# Designing a minibinder for a Toprim domain-containing protein

The target is a Toprim domain-containing protein from Candidatus Woesearchaeota.

Target sequence: MKEEDQKKDESVFLSEWISDVRTCDKAIIVEGTSDKRALAFFEIKNIFTLRRPLYLVCEEIAYKFKDAIILTDFDRKGKELYGKLNHELSQLGVRIDRRFREELFKETKLSQIEGLIRYWKRCSINKEL

Starting binder: QSPYAPYSPAQIEQFLTFYRIMLRKLANGEGGEGELTEEEKELNEKVMEYIRRARAELERLQQ

Predicted starting complex, target first:
């Protein structure tokens, strides 16, 4: 991120982030159904949940995609899942695009993807123009 | 300076597509059929302002 980003409009950042995720050709991995619903609200596709064994999810992703974005929660469990997914997908030849998770962590206070809709709405309303 | 000044025309078109999708979803409302909550009304106005500013920057870049 650029050093002037501390003055950057959070609503514009988040709109850009969502738009880039929506238009990318990458698998998107979230923990659960609530996370998937939040992303689907923004018409993001290619969403995989971790409601099945990790190896099956990873094999399905590797069959269809060359790149993946891992959007597990930013708590301890979510970080552990990130590490496991990164390892498994990399072993299958899938490249992990770390930028999206890292940017979201750095630029927002969002802790879980399931909160994205509410977070975006509040950012947009409270933004100074 | 426009908040969209560092973005390419293609990126600005993506913003416009996103905002239009959001306007459609907001038009369906959560406060009941055909009625927007005060929060939804304010959000709708903000999204429309984002569209206006993004279009203005896009026009500037294409001159």
């Amino acid at each position: 991120m650029k050093e002037e980003d501390q003055k950057k409009d959070e609503s514009v950042f988040l709109s850009e982030w969502i738009s880039d995720v929506r238009t990318c050709d990458k698998a998107i991995i979230v923990e659960g159904t609530s996370d998937k619903r939040a992303l689907a609200f923004f018409e993001i596709k290619n969403i995989f949940t971790l409601r099945r064994p990790l190896y099956l999810v990873c094999e399905e992703i590797a069959y269809k995609f060359k790149d993946a974005i891992i959007l597990t929660d930013f708590d301890r469990k979510g970080k552990e899942l990130y590490g496991k997914l990164n390892h498994e997908l990399s072993q299958l030849g899938v490249r992990i695009d770390r930028r999206f998770r890292e940017e979201l962590f750095k630029e927002t206070k969002l802790s879980q993807i399931e909160g994205l809709i509410r977070y975006w709405k509040r950012c947009s309303i409270n933004k100074e123009l | 300076q426009s908040p969209y000044a560092p973005y390419s025309p293609a990126q600005i078109e993506q913003f416009l597509t996103f905002y239009r999708i959001m306007l459609r979803k907001l038009a369906n409302g959560e406060g009941g059929e055909g009625e927007l909550t005060e929060e939804e009304k304010e959000l709708n106005e903000k999204v429309m302002e984002y569209i206006r500013r993004a279009r203005a920057e896009l026009e500037r870049l294409q001159q």

Every structure and binding outcome here comes from computational prediction rather than measurement.

## Mutant 1

Problem: The starting binder is the first template, the best design so far. Its K25, in helix 1, hydrogen-bonds to the target's F41 backbone and forms a salt bridge with E43. Its Y50, in helix 2, hydrogen-bonds to target S11 and touches K127. What do K25R and Y50F do?

Solution: They are predicted to weaken binding greatly. No reliable binding pose emerges to explain why such conservative changes cost so much.

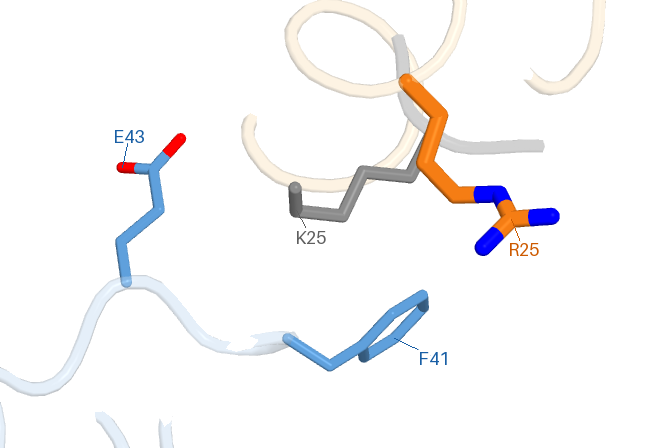
K25R near target F41 and E43, with the old side chain gray, the new one orange and target residues blue. The close-ups each come from a single predicted structure, whose polar contacts are dashed; the discussion ignores those that don't recur across predictions.

## Mutant 2

Problem: Binder K46, in helix 2, rests against target S124 and I125. What if K46L accompanies K25R and Y50F?

Solution: This mutant is expected to be a much weaker binder than the template. Its placement is uncertain, and adding leucine does not rescue the pair.

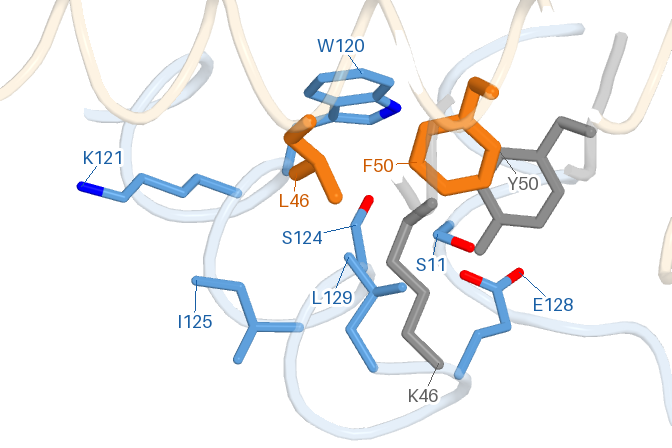
Y50F and K46L near target S11, S124 and I125.

## Mutant 3

Problem: Binder loop residue Y7 touches target V12 and hydrogen-bonds to E16, while binder Y50 meets target S11 and K127. How do Y7A and Y50D fare?

Solution: The modelled interaction gets much weaker, with no dependable pose. Removing two aromatic rings plausibly sacrifices too much contact surface.

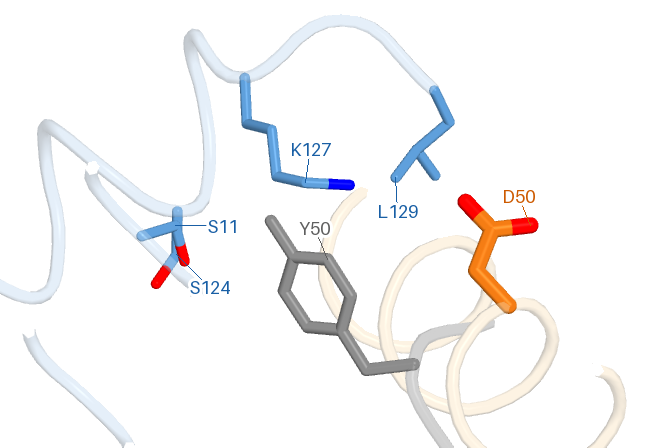
Y50D, overlaid on the template's pose, near target S11 and K127.

## Mutant 4

Problem: Binder F18, in helix 1, nestles among target S15, I18, S19, F42 and W120. What follows from F18T together with Y50E, beside target S11?

Solution: The pair is predicted to destabilize the complex. The new contacts are unresolved, but small, polar threonine probably suits this largely hydrophobic patch poorly, and the glutamate may contribute.

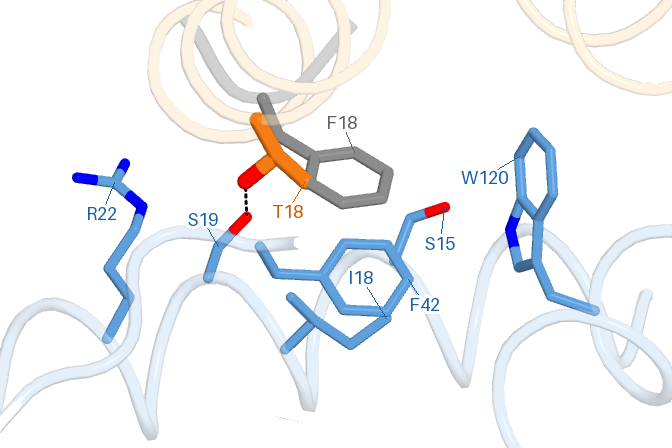
F18T near target I18, F42 and W120.

## Mutant 5

Problem: In helix 1, binder Q14 hydrogen-bonds to target D20 and T23, binder F15 covers target V12, S15 and E16, and binder K25 pairs with target E43. What do Q14M, F15L and K25L do?

Solution: They are predicted to weaken binding sharply, leaving the pose uncertain. One possible reason is that methionine and leucine cannot replace the polar contacts at positions 14 and 25.

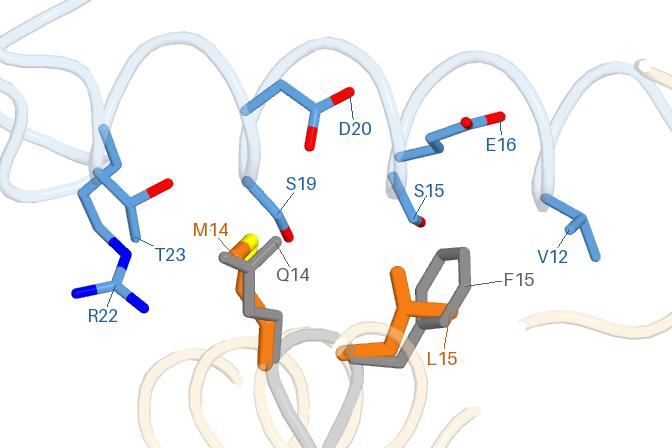
Q14M and F15L, overlaid on the template's pose, near target V12, E16, D20 and T23.

## Mutant 6

Problem: In the binder's connecting loop, E30 forms a salt bridge with target K121, while G32 has no steady partner. Binder Y50 hydrogen-bonds to target S11. How do E30V, G32A and Y50F fare?

Solution: The modelled interaction gets stronger, and this mutant becomes the template. Binder F50 lies against target S124 and K127, while neither new loop residue makes steady contact. The salt bridge and S11 hydrogen bond disappear, as does binder Q14's bond to target T23, so the contacts do not readily explain the gain.

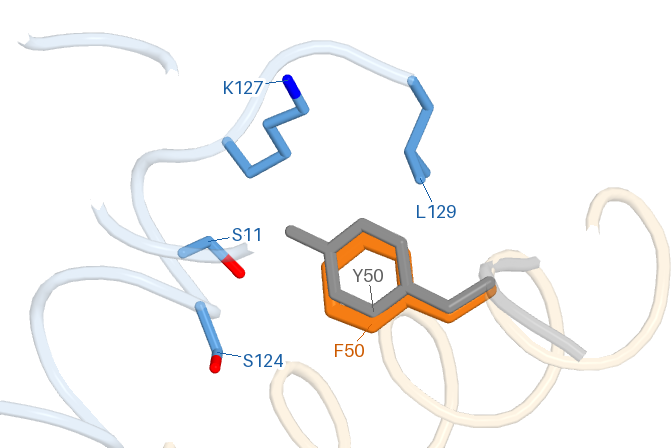
Y50F near target S11, S124 and K127.

## Mutant 7

Problem: In helix 2, binder E39 touches target I125, and binder L43 touches target W120, K121 and I125. What happens with E39K and L43M, plus Y7L beside target V12 and E16?

Solution: A much weaker binder is expected, with no trustworthy pose. Leucine cannot keep tyrosine's hydrogen bond to target E16, and lysine may be unwelcome near target R118 and K121, but neither effect is isolated.

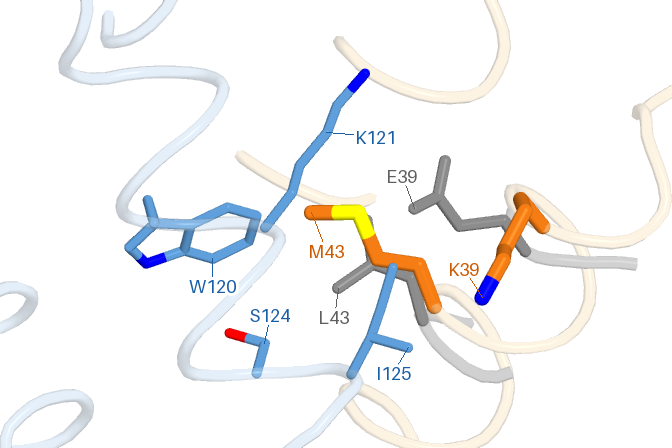
L43M and E39K near target W120, K121 and I125.

## Mutant 8

Problem: Binder Q14 now only grazes target S19, D20 and T23. Binder E49, in helix 2, contacts target L129. What do Q14K and E49R do?

Solution: They are predicted to destabilize the complex severely. Both add positive charge, but without a reliable structure neither can be singled out.

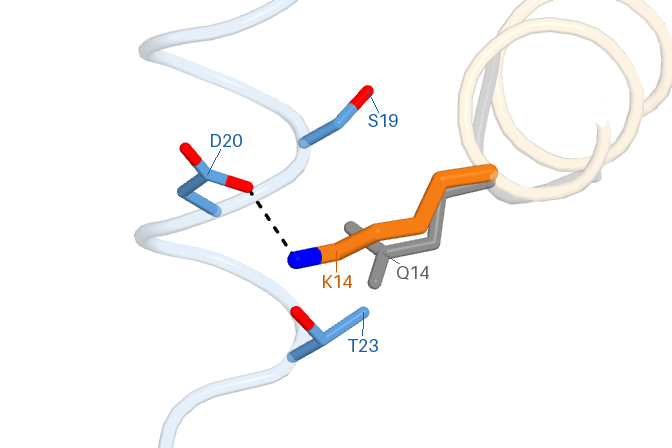
Q14K near target S19, D20 and T23.

## Mutant 9

Problem: Binder F15 covers target V12, S15 and E16, while binder K25 touches target F41 and pairs with E43. How do F15T and K25W fare?

Solution: The modelled interaction gets far weaker, and the binder's position is unclear. Threonine offers less surface than phenylalanine and tryptophan cannot form a salt bridge, so either change could be responsible.

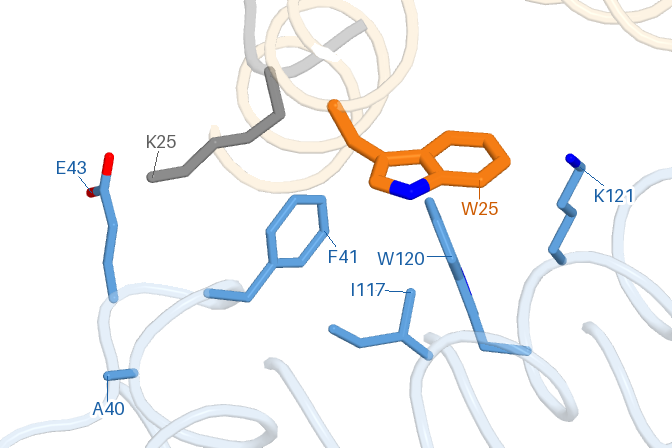
K25W near target A40, F41 and E43.

## Mutant 10

Problem: In helix 1, binder Q11 and T17 only brush target E16 and R22, respectively. What follows from Q11I and T17S?

Solution: This mutant is expected to be a far weaker binder. It has no convincing pose, and such faint original contacts do not explain the loss.

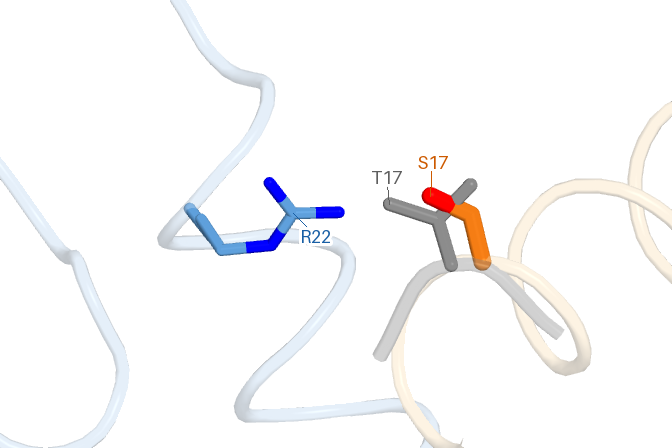
T17S near target R22.

## Mutant 11

Problem: Binder Q14 sits lightly against target S19, D20 and T23, and binder K25 meets target F41 and E43. What do Q14K and K25R do together?

Solution: They are predicted to strengthen binding, and both enter the template. Binder K14 forms a salt bridge with target D20 and a hydrogen bond with T23. Binder R25 hydrogen-bonds to the target's F41 backbone and still touches E43. Long, positive side chains plausibly suit these acidic sites. Yet both changes appeared in rejected mutants, so their value seems to depend on the surrounding sequence.

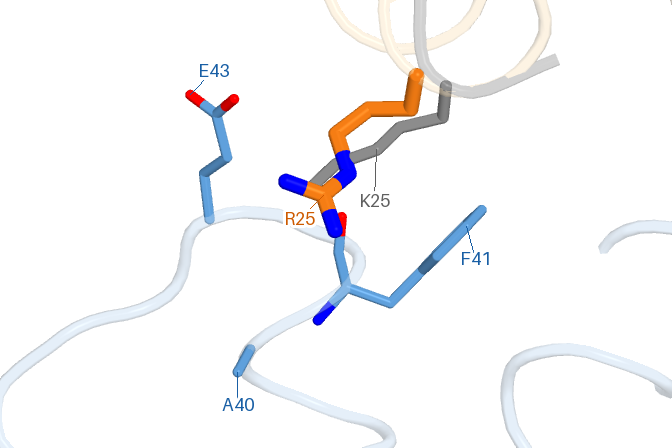
K25R near target A40, F41 and E43.

## Mutant 12

Problem: Binder P9, in helix 1, has no steady target partner. Binder K46 touches target I125 and hydrogen-bonds to the K127 backbone. How do P9A and K46L fare?

Solution: The pair is predicted to destabilize the complex greatly, leaving the contacts unknown. Leucine's side chain cannot make that hydrogen bond, and removing proline may alter how the helix begins.

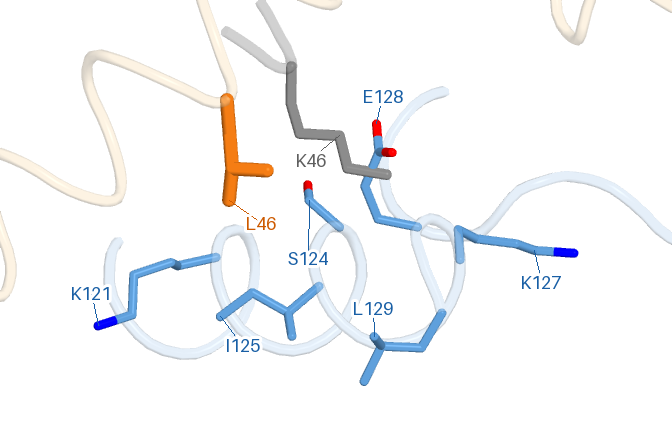
K46L near target I125 and K127.

## Mutant 13

Problem: Binder loop residue Y4 touches target V12, binder F18 meets target S15, I18, F42 and W120, and binder K46 meets target I125 and K127. What do Y4L, F18A and K46G do?

Solution: The modelled interaction gets much weaker, with no settled pose. Alanine probably leaves the hydrophobic patch underfilled, and glycine may loosen helix 2.

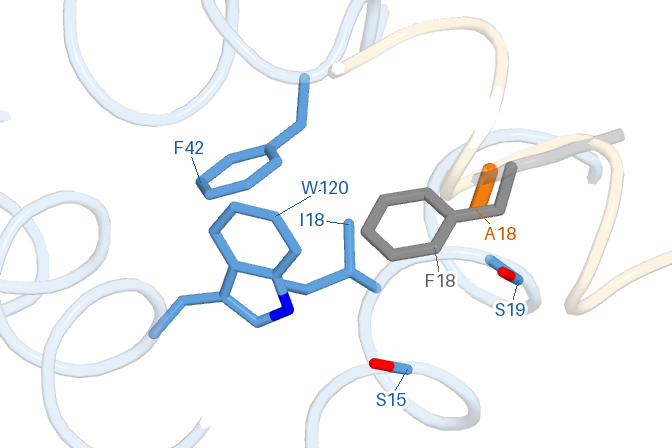
F18A, overlaid on the template's pose, near target I18, F42 and W120.

## Mutant 14

Problem: Binder R55 and A56, late in helix 2, make no lasting contact with the target. What follows from R55I and A56R?

Solution: They are predicted to strengthen binding greatly, and this mutant becomes the template. Neither new residue steadily touches the target. Elsewhere, binder P3 gains contact with target V12, and binder Y19 and R25 gain hydrogen bonds to target S15 and the A40 backbone, respectively. Binder I21, R25 and E39 each lose some packing. The effect may be indirect, perhaps through a shift in how the helices sit.

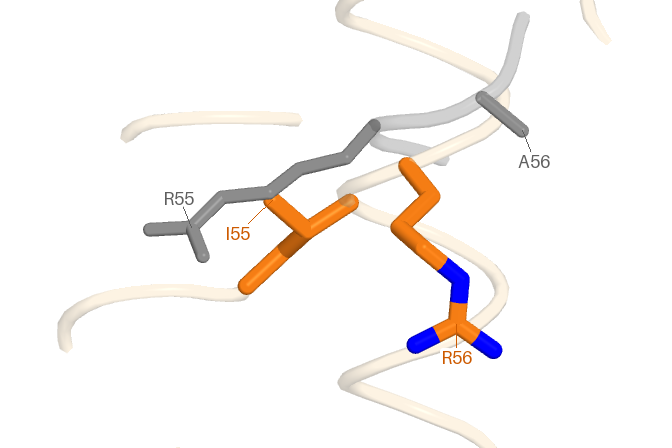
R55I and A56R, with the old binder overlaid on the new pose and no target residue close enough to draw.

## Mutant 15

Problem: Binder I21, in helix 1, touches target E43, and binder F50 touches target S124. How do I21Y and F50L fare?

Solution: A weaker binder is expected. Binder Y21 still meets target E43, while binder L50 and V47 now touch target I125. Binder R25 loses its salt bridge with target E43 and its bond to the A40 backbone, perhaps because the bulky tyrosine one turn away displaces it.

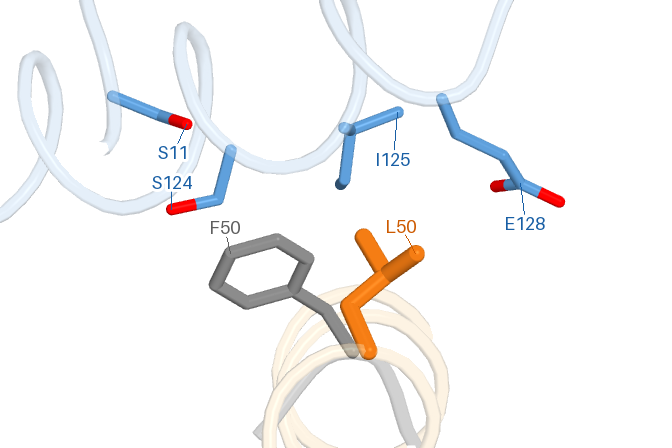
F50L near target S124 and I125.

## Mutant 16

Problem: Binder K14 pairs with target D20 and hydrogen-bonds to T23, while binder F50 rests on target S124. What do the reversions K14Q and F50Y do?

Solution: The modelled interaction stays about the same, and the template is kept. Binder Q14 hydrogen-bonds to target S19 and D20, and binder Y50 regains its bond to target S11. These may offset the lost salt bridge.

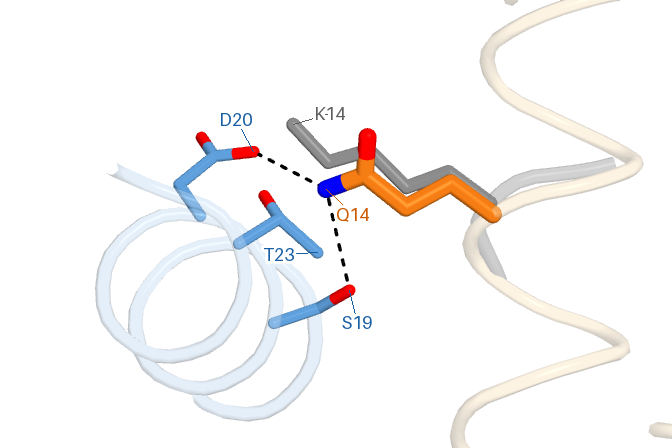
K14Q near target S19, D20 and T23.

## Mutant 17

Problem: Binder F18 contacts target S15, I18, S19, F42 and W120. Binder N44, in helix 2, hydrogen-bonds to target K121. What follows from F18L and N44D?

Solution: Predicted binding is essentially unchanged, so neither change is kept. Binder L18 retains target S15, I18 and F42, and binder D44 forms a salt bridge with target K121. Binder Y19 now reaches target W120, and binder I21 reaches target R22 and F42, although binder R25 loses its bond to target A40. The neighbours or the new salt bridge may compensate for leucine's smaller size.

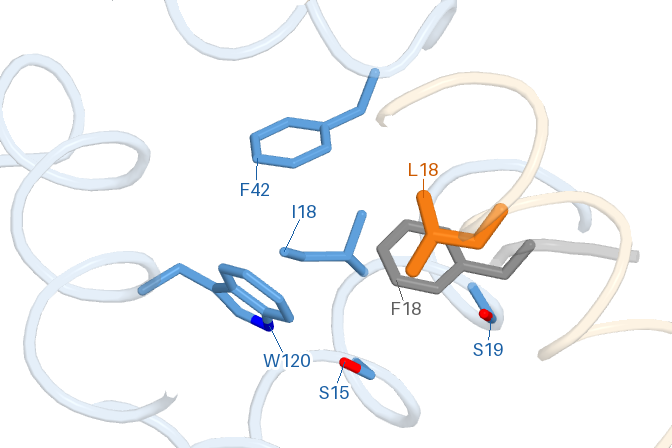
F18L near target I18, F42 and W120.

## What this target wants from a binder

The best design is mutant 14, which carries Q14K, K25R, E30V, G32A, Y50F, R55I and A56R and is expected to be a far stronger binder than the start.

Final binder: QSPYAPYSPAQIEKFLTFYRIMLRRLANGVGAEGELTEEEKELNEKVMEFIRRAIRELERLQQ

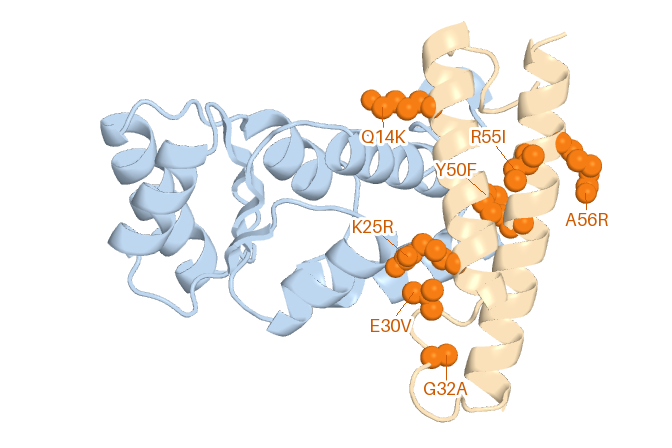
The final complex, with the target pale blue, the binder pale orange and side chains that differ from the start as orange spheres.

The predictions favor a hydrophobic centre, with binder F18 and M22 against target F42 and W120, and binder F15 over target V12. From helix 2, binder L43, V47 and I51 cover the patch formed by target W120, K121 and I125. Binder position 18 appears to need a sizeable hydrophobic side chain, either phenylalanine or, alongside N44D, leucine. Position 50 does best with phenylalanine or tyrosine.

Around this centre, the predictions favor polar partners: lysine or glutamine at binder position 14 for target D20, arginine or lysine at 25 for target E43, tyrosine at 7 for target E16, and asparagine or aspartate at 44 for target K121.

They disfavor mutants that put small residues at binder positions 15 or 18, remove the charge at 25, put an acid at 50, or replace Y7 or K46. Because every mutant combines changes, these preferences remain inferences. Positions away from the interface also deserve attention, since the largest predicted gain comes from changing 55 and 56 together.